# Design review: a minibinder for a Rhizobium/Agrobacterium sensor histidine kinase

The target is a sensor histidine kinase from the Rhizobium/Agrobacterium group, possibly a single domain of it.

Target sequence: MTDRRRHDAETDFILAEMRHRIKNLSAVIQSVVKNIRTEDPTLIDFKEGILGRIATAFRGQEIAASGVASDLEQLVRDAVGQTVSERLACAGPPTDISASKVSPVSMIFHELGTNAVKHGAASVESGRIDVTWEMVDDPGERRLLVCHWQEAGGPRVNRPSGTGYGSDLIQGLASHIRGQADLRYPPDGFTATIRIPL

Starting binder: SKRREALRLALKIAEIIVKFGDEFELGLGDYDFKVLRIALENAPSAEELIEELREVAEELGIPEEVVEYVIKNVRKIAEQ

This is the structural model for those sequences.
Amino acid sequence: MTDRRRHDAETDFILAEMRHRIKNLSAVIQSVVKNIRTEDPTLIDFKEGILGRIATAFRGQEIAASGVASDLEQLVRDAVGQTVSERLACAGPPTDISASKVSPVSMIFHELGTNAVKHGAASVESGRIDVTWEMVDDPGERRLLVCHWQEAGGPRVNRPSGTGYGSDLIQGLASHIRGQADLRYPPDGFTATIRIPL
Amino acid sequence: SKRREALRLALKIAEIIVKFGDEFELGLGDYDFKVLRIALENAPSAEELIEELREVAEELGIPEEVVEYVIKNVRKIAEQ
Repeated sequence: MTDRRRHDAETDFILAEMRHRIKNLSAVIQSVVKNIRTEDPTLIDFKEGILGRIATAFRGQEIAASGVASDLEQLVRDAVGQTVSERLACAGPPTDISASKVSPVSMIFHELGTNAVKHGAASVESGRIDVTWEMVDDPGERRLLVCHWQEAGGPRVNRPSGTGYGSDLIQGLASHIRGQADLRYPPDGFTATIRIPL
Repeated sequence: SKRREALRLALKIAEIIVKFGDEFELGLGDYDFKVLRIALENAPSAEELIEELREVAEELGIPEEVVEYVIKNVRKIAEQ
């Protein structure tokens, strides 16, 4: 009993120190990137993309260090940003995302939202985005969260060539949490299916 | 110049990657690679870009470990 209470108190202290470290590192890293000056439009775009990625990753890690489970819909809406969130329709069962998956899940949807603004449905007024999800139970396997990202009403979709920033990242982030990302580029709307073992 | 601006950005991204990248899984390597490609496309040669890179790194006080990381990536891009 006494050892378990001491262990719990030590764990809480370590988690609080991790949150402080994460916050300080985020502030330092963002300051370093913001102080890089450039007038070139392409480099400005890269700089803004880097800052957005850093902010999303560290925010996800701060939430994870708090120990509070996060609602999937809220994570998605926060990650895609206000403009995309306003044209986003979400449907699925209430789903909590464990602390260890908050940052990579947030980054996946951040990249999807960024692509939608730059190349997809969120680049035009008529564009819409639907995000739906379900839980799939396999015998002897972890529960699987399957998310569907569907764009419609946007410009004609072309498979990215050399300047499609973030698509390799989306697949890598999914793989990192033992999931999968399937990205499709039908002309009438980009789609992504994200499979995440919970 | 666009080349020197790209070199400054690439060196600072690389500094973040070397110091913090693996610990927090920031995924910044793709951006750094793309920025270096812009620098190389705007340079007479990879060797001249590397010379300029060392000059910019000295001006910024970039650690040698980070400089060698970036040079390795410049050479990798040039071999493509």

Nothing here rests on binding measurements: every structure and every outcome is a computed prediction.

## Binder helix 2 and its neighbors

The first variant, L28F, changes a leucine that rests against target Ile54. It is predicted to be tolerated, and the starting design remains the current lead. The phenylalanine also reaches target Ile50 and Arg53, and binder Tyr31 picks up target Leu169. There seems to be room for a ring here, but no reward for it.

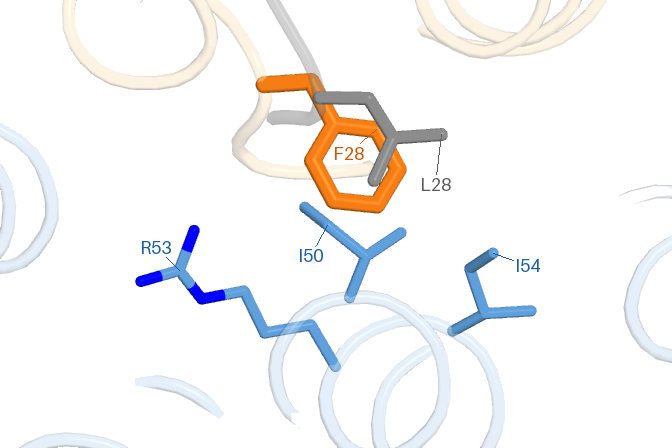
L28F is shown beside target Ile50, Arg53 and Ile54, with the old side chain gray, the new one orange and target residues blue, as in all close-ups. These views use one predicted model apiece and draw its polar contacts as dashes; only those that persist from model to model count as bonds in the text.

G27I+K34R changes a glycine whose backbone hydrogen-bonds to target Arg53 and a lysine lying against target Phe46 and Tyr165. The pair is predicted to be strongly advantageous and becomes the current lead. Binder Ile27 keeps the hydrogen bond and adds contact with target Met107, while binder Arg34 retains only Phe46. Binder Leu26 moves from target Phe58 to Gly172 and Leu173. Replacing glycine plausibly buries more hydrophobic surface and steadies the helix, though neither change is tested alone.

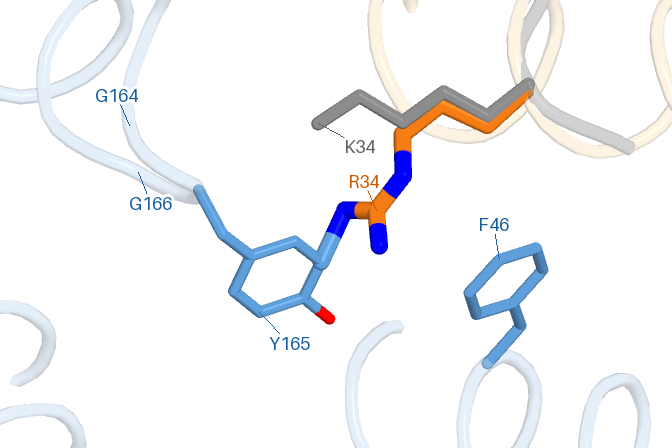
K34R is shown with target Phe46, Gly164, Tyr165 and Gly166.

In L9W+E23H+D30E, the outgoing Leu9 touches target Ile36 and Ile50, Glu23 has no steady partner, and Asp30 forms a salt bridge with target Arg53. The variant is predicted to be severely damaging and is dropped. The model cannot place this binder reliably, so there are no new contacts to read. Crowding by tryptophan is one possible cause, but the other changes may contribute.

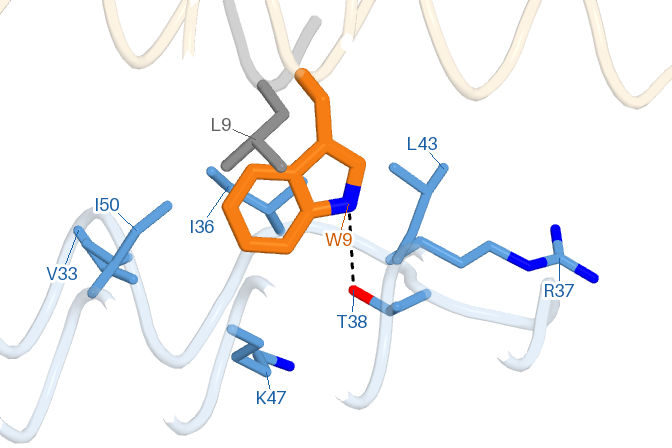
L9W is shown among target Val33, Ile36, Arg37, Thr38, Leu43, Lys47 and Ile50.

## Aromatic residues facing target Leu25 and Phe58

F24A removes a ring that sits against target Phe58. The loss is predicted to be tolerated, and the current lead stands. The alanine touches target Leu25 instead, binder Ile16 gains target Val28 and Val32, and binder Leu26 loses target His176. The ring appears dispensable, perhaps because nearby packing adjusts.

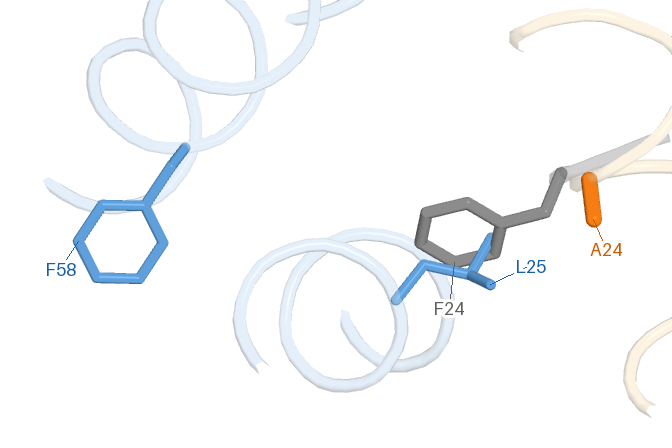
F24A is shown with target Leu25 and Phe58.

F20M+D30P+R34N replaces Phe20, which covers target Leu25 and Ile29, Asp30, which pairs with target Arg53, and Arg34, which lies on target Phe46. This combination is predicted to be highly damaging and is set aside. The methionine keeps the old partners and adds target Phe58, and the asparagine still meets Phe46. The proline, however, loses the salt bridge and only grazes target Tyr165. Proline also lacks the backbone NH that a helix uses for hydrogen bonding, making it the likeliest culprit.

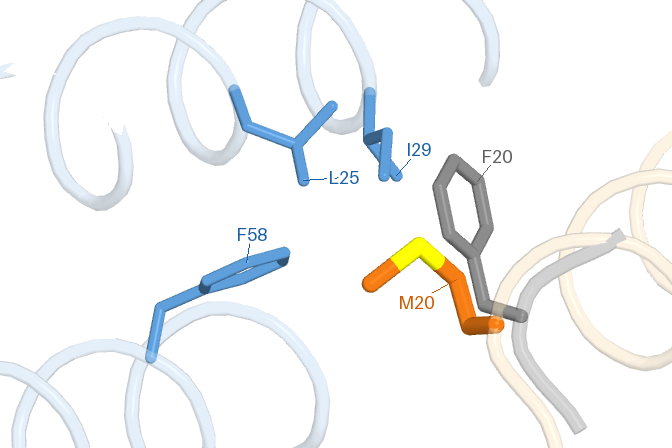
F20M is shown with target Leu25, Ile29 and Phe58.

F20W+F24M+R34N again changes the residues facing target Leu25 and Ile29 (Phe20), Phe58 (Phe24) and Phe46 (Arg34). Here the changes are predicted to be tolerated, without displacing the current lead. Each new side chain keeps its predecessor's partners, although some packing elsewhere is lost. Since R34N can be accommodated, it is unlikely to explain the previous result by itself.

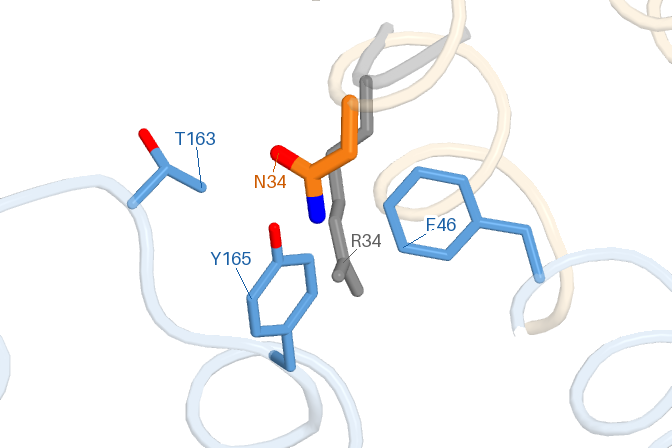
R34N is shown with target Phe46, Thr163 and Tyr165.

## Binder helix 1 along target Ile36 to Asp40

E5K+K12M+R34V alters Glu5, which hydrogen-bonds to target Thr38, Lys12, which lies across target Val32 and Ile36, and Arg34 at target Phe46. The prediction is that the set is severely damaging, so it is not kept. The binder shifts on the target: the new lysine finds no steady partner, the methionine moves to target Val28 and Ile29, and the valine stays on Phe46. Binder Lys2 loses its salt bridge to target Asp40, and binder Ala6 leaves target Leu43. The start of helix 1 seems to lose its hold, though no single change can be blamed.

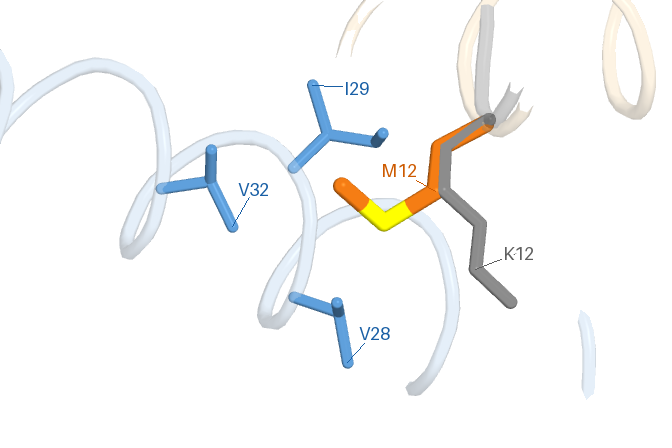
K12M is shown with target Val28, Ile29 and Val32, the old binder being laid onto the new pose.

E5S changes only the glutamate that hydrogen-bonds to target Thr38. Serine is predicted to be tolerated, leaving the current lead in place. It merely brushes target Ile36, Arg37, Thr38 and Leu43, while binder Arg8 gains contact with Ile36. The hydrogen bond therefore looks optional, and its loss alone probably does not account for the preceding shift.

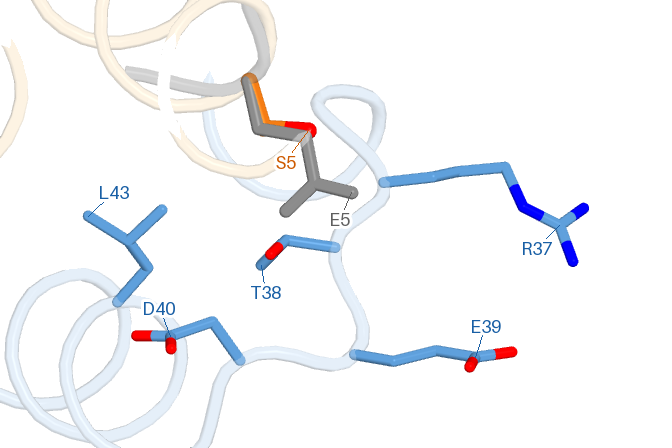
E5S is shown with target Arg37, Thr38, Glu39, Asp40 and Leu43.

L9W+I16V+I27Y changes Leu9 at target Ile36 and Ile50, Ile16 at target Ile29, and Ile27 at target Arg53 and Met107. Together they are predicted to be strongly damaging and are discarded. The tryptophan reaches target Thr38, Leu43 and Lys47 as well, hydrogen-bonding to Thr38. The valine keeps Ile29, and the tyrosine adds target Ala57 and Leu173. Yet binder Ala6, Lys12 and Ile38 lose target Leu43, Val32 and Thr42, respectively. The large rings may prop the helices away from the surface.

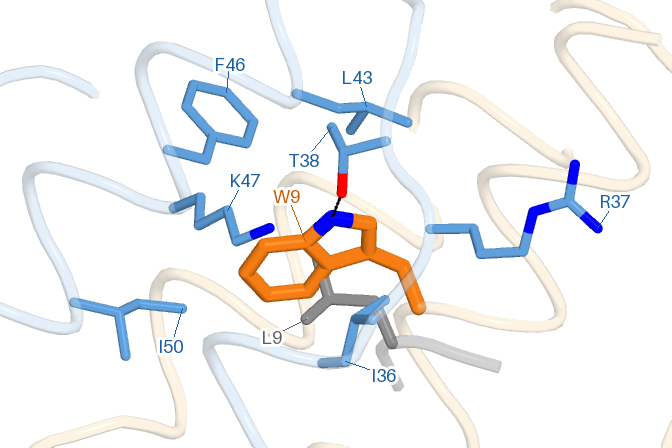
L9W is shown among target Ile36, Arg37, Thr38, Leu43, Phe46, Lys47 and Ile50.

L9Y+I13M changes neighbors on helix 1 that both touch target Ile50, with Leu9 also meeting target Ile36. This variant is predicted to be very damaging, and the current lead is retained. The tyrosine hydrogen-bonds to the backbone of target Leu43 and Lys47, and the methionine stays on Ile50. Binder Ala6 and Lys12 again lose Leu43 and Val32. The repeated pattern suggests that a ring at position 9 gains contacts at its neighbors' expense.

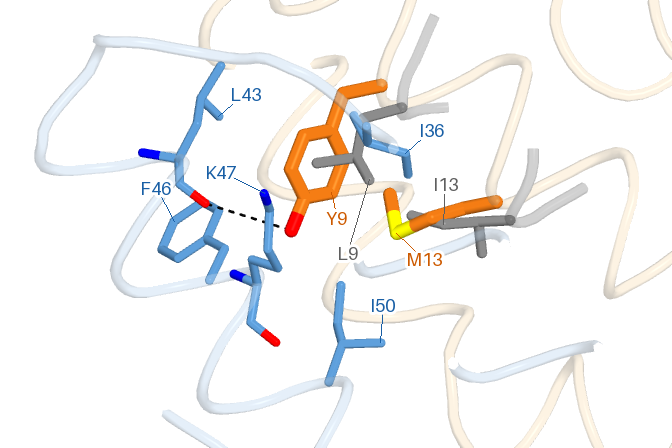
L9Y and I13M are shown with target Ile36, Leu43, Phe46, Lys47 and Ile50.

K2S shortens the lysine that forms a salt bridge with target Asp40. It is predicted to be tolerated and is not adopted. Serine hydrogen-bonds to the same aspartate, so a neutral polar partner appears sufficient at this edge.

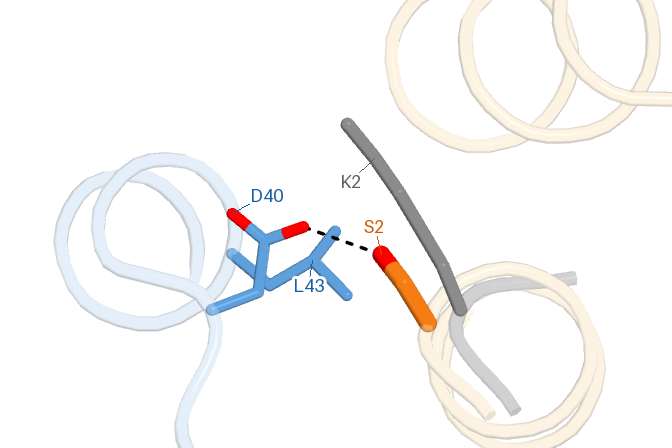
K2S is shown with target Asp40 and Leu43.

L9R+R34D replaces the leucine between target Ile36 and Ile50 and the arginine on target Phe46. The pair is predicted to be severely damaging and goes no further. No dependable binding arrangement emerges. A charge between isoleucines would be costly to bury, and a short acid suits a phenyl ring poorly, so either change could be responsible.

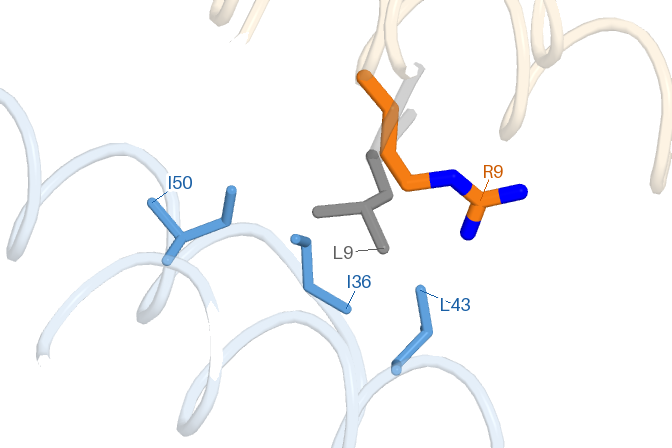
L9R is shown with target Ile36, Leu43 and Ile50.

## The two ends of binder helix 2

E23F changes a glutamate with no steady target contact. The change is predicted to be clearly advantageous, and this variant becomes the current lead. The phenylalanine settles against target Ser103, Pro104 and His176, and binder Arg8 gains target Ile36. Aromatic rings pack well against proline and histidine, so the likely benefit is that an idle position now covers additional surface.

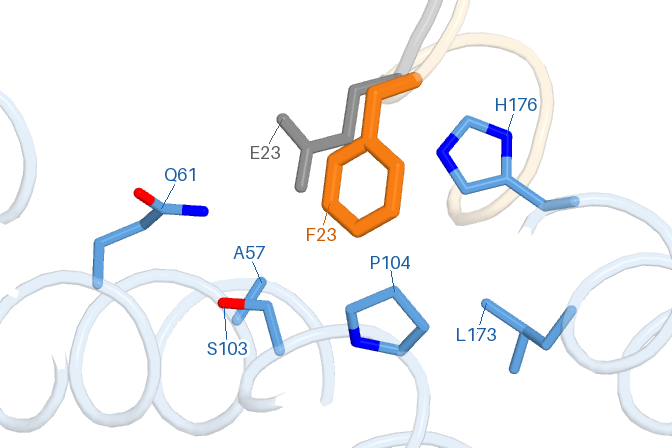
E23F is shown with target Ala57, Gln61, Ser103, Pro104, Leu173 and His176.

I38V trims an isoleucine that touches target Thr42, Leu43 and Phe46. The smaller residue is predicted to be tolerated, and the current lead is unchanged. Valine keeps only Leu43, while binder Arg34 picks up target Tyr165. A modest hydrophobic contact seems enough here.

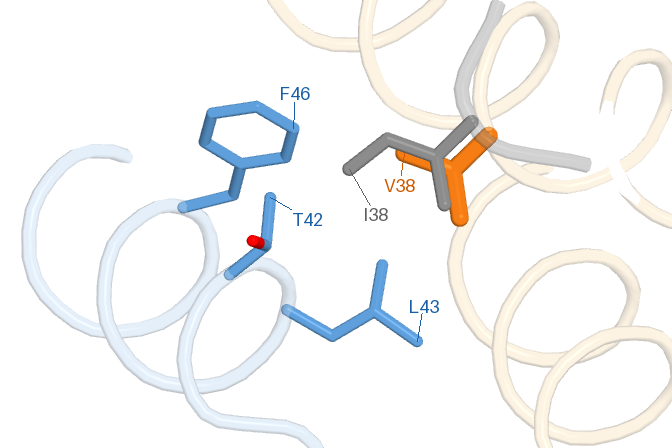
I38V is shown with target Thr42, Leu43 and Phe46.

F24Y+L26P+I38K changes Phe24 at target Phe58, Leu26 at target Leu169, Gly172, Leu173 and His176, and Ile38 at target Thr42, Leu43 and Phe46. The result is predicted to be heavily damaging, and none of it carries forward. The tyrosine keeps Phe58, but the proline only skims Leu169. The lysine gives up Phe46 and forms a salt bridge with target Asp40, while binder Lys2 loses its own. Proline is the main suspect, since it removes broad packing and may distort the helix.

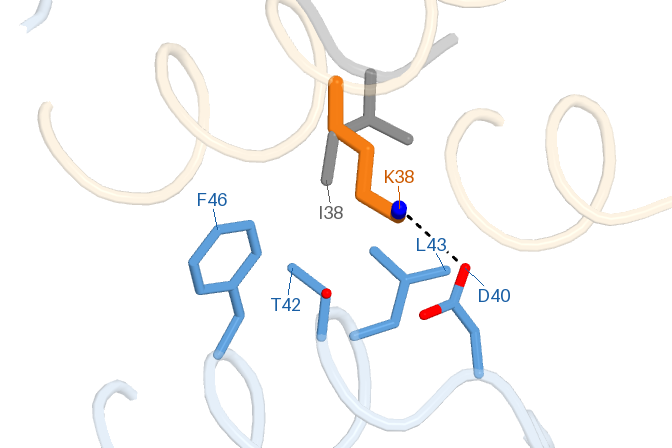
I38K is shown with target Asp40, Thr42, Leu43 and Phe46.

## Helix 1 and the rest of the binder

K2R swaps the lysine paired with target Asp40 for another basic residue. Arginine is predicted to be tolerated, so the current lead keeps its lysine. The salt bridge and packing persist, as expected when charge and reach are similar.

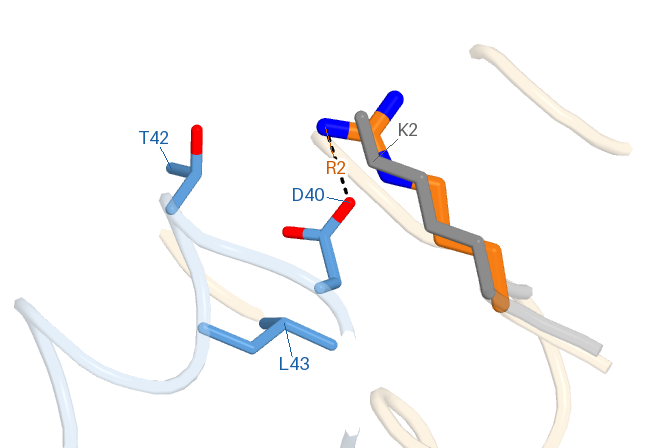
K2R is shown with target Asp40, Thr42 and Leu43.

K12R+I13V+V35T changes Lys12 at target Val32 and Ile36, Ile13 at target Ile50, and Val35 at target Leu43 and Phe46. This set is predicted to be plainly advantageous and becomes the current lead. The arginine and valine keep the old partners, while the threonine makes only glancing contact. Binder Phe24 gains target Ala57, and binder Leu9 loses Ile36. These contacts do not explain the gain, and no change is isolated.

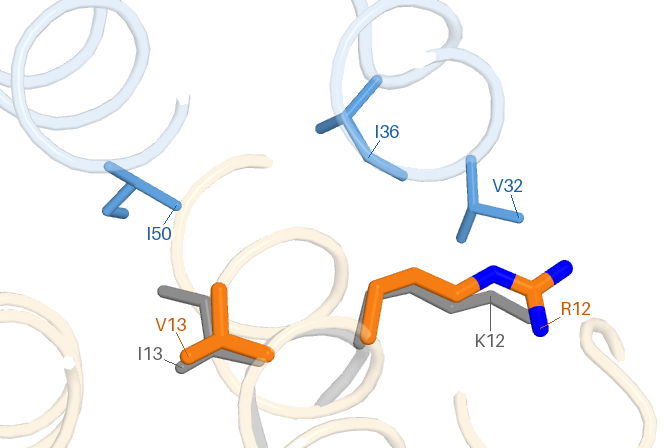
K12R and I13V are shown with target Val32, Ile36 and Ile50.

K72E reverses a charge on binder helix 4, where the lysine has no steady target contact. It is predicted to be tolerated and is not taken up. The glutamate also has no partner, consistent with a position outside the interface.

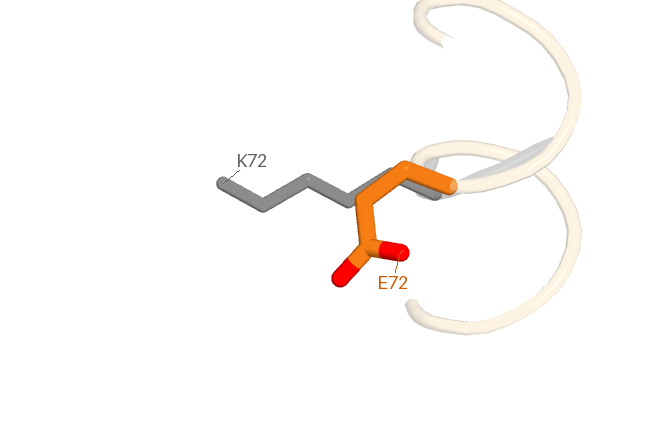
K72E is shown with no target residue close enough to draw.

## What the predictions favor against this target

The best design overall carries K12R+I13V+E23F+G27I+K34R+V35T. It is predicted to be far better than the start, and its interface is modelled with confidence.

Final binder: SKRREALRLALRVAEIIVKFGDFFELILGDYDFRTLRIALENAPSAEELIEELREVAEELGIPEEVVEYVIKNVRKIAEQ

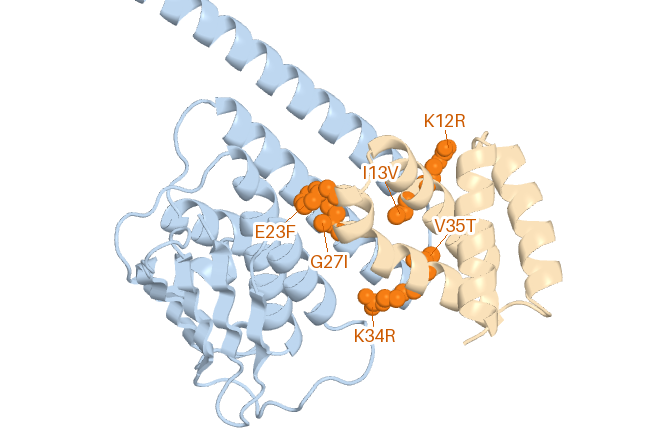
The whole final complex is shown with the target pale blue, the binder pale orange and side chains that differ from the start as orange spheres.

The predictions favor two binder helices covering a largely hydrophobic surface. On helix 1, Leu9 and Val13 meet target Ile50, Ile16 and Phe20 cover target Ile29 and Leu25, and Arg12 lies across target Val32 and Ile36. On helix 2, Leu28 and Tyr31 cover the target helix from Phe46 to Ile54, with Arg34 and Ile38 also meeting Phe46. These positions mostly suit aliphatic or aromatic side chains, with long basic ones at 12 and 34.

The clearest opportunity lies at the start of helix 2. An aromatic residue at binder position 23, facing target Pro104 and His176, is the only change favored in isolation. Beside it, the predictions support keeping Leu26 against target Leu169 to His176 and an aliphatic residue at 27 against target Met107, with its backbone bonded to target Arg53.

Other binder positions are more forgiving: 2 accepts serine or arginine, 5 serine, 24 alanine or methionine, 28 phenylalanine and 38 valine. The predictions argue against a bulky or charged residue at 9, proline within helix 2, and the combination that shifts helix 1 away from target Asp40. Each warning rests on variants with several changes. Extra contacts alone are a poor guide, particularly when a larger side chain gains them while its neighbors lose theirs.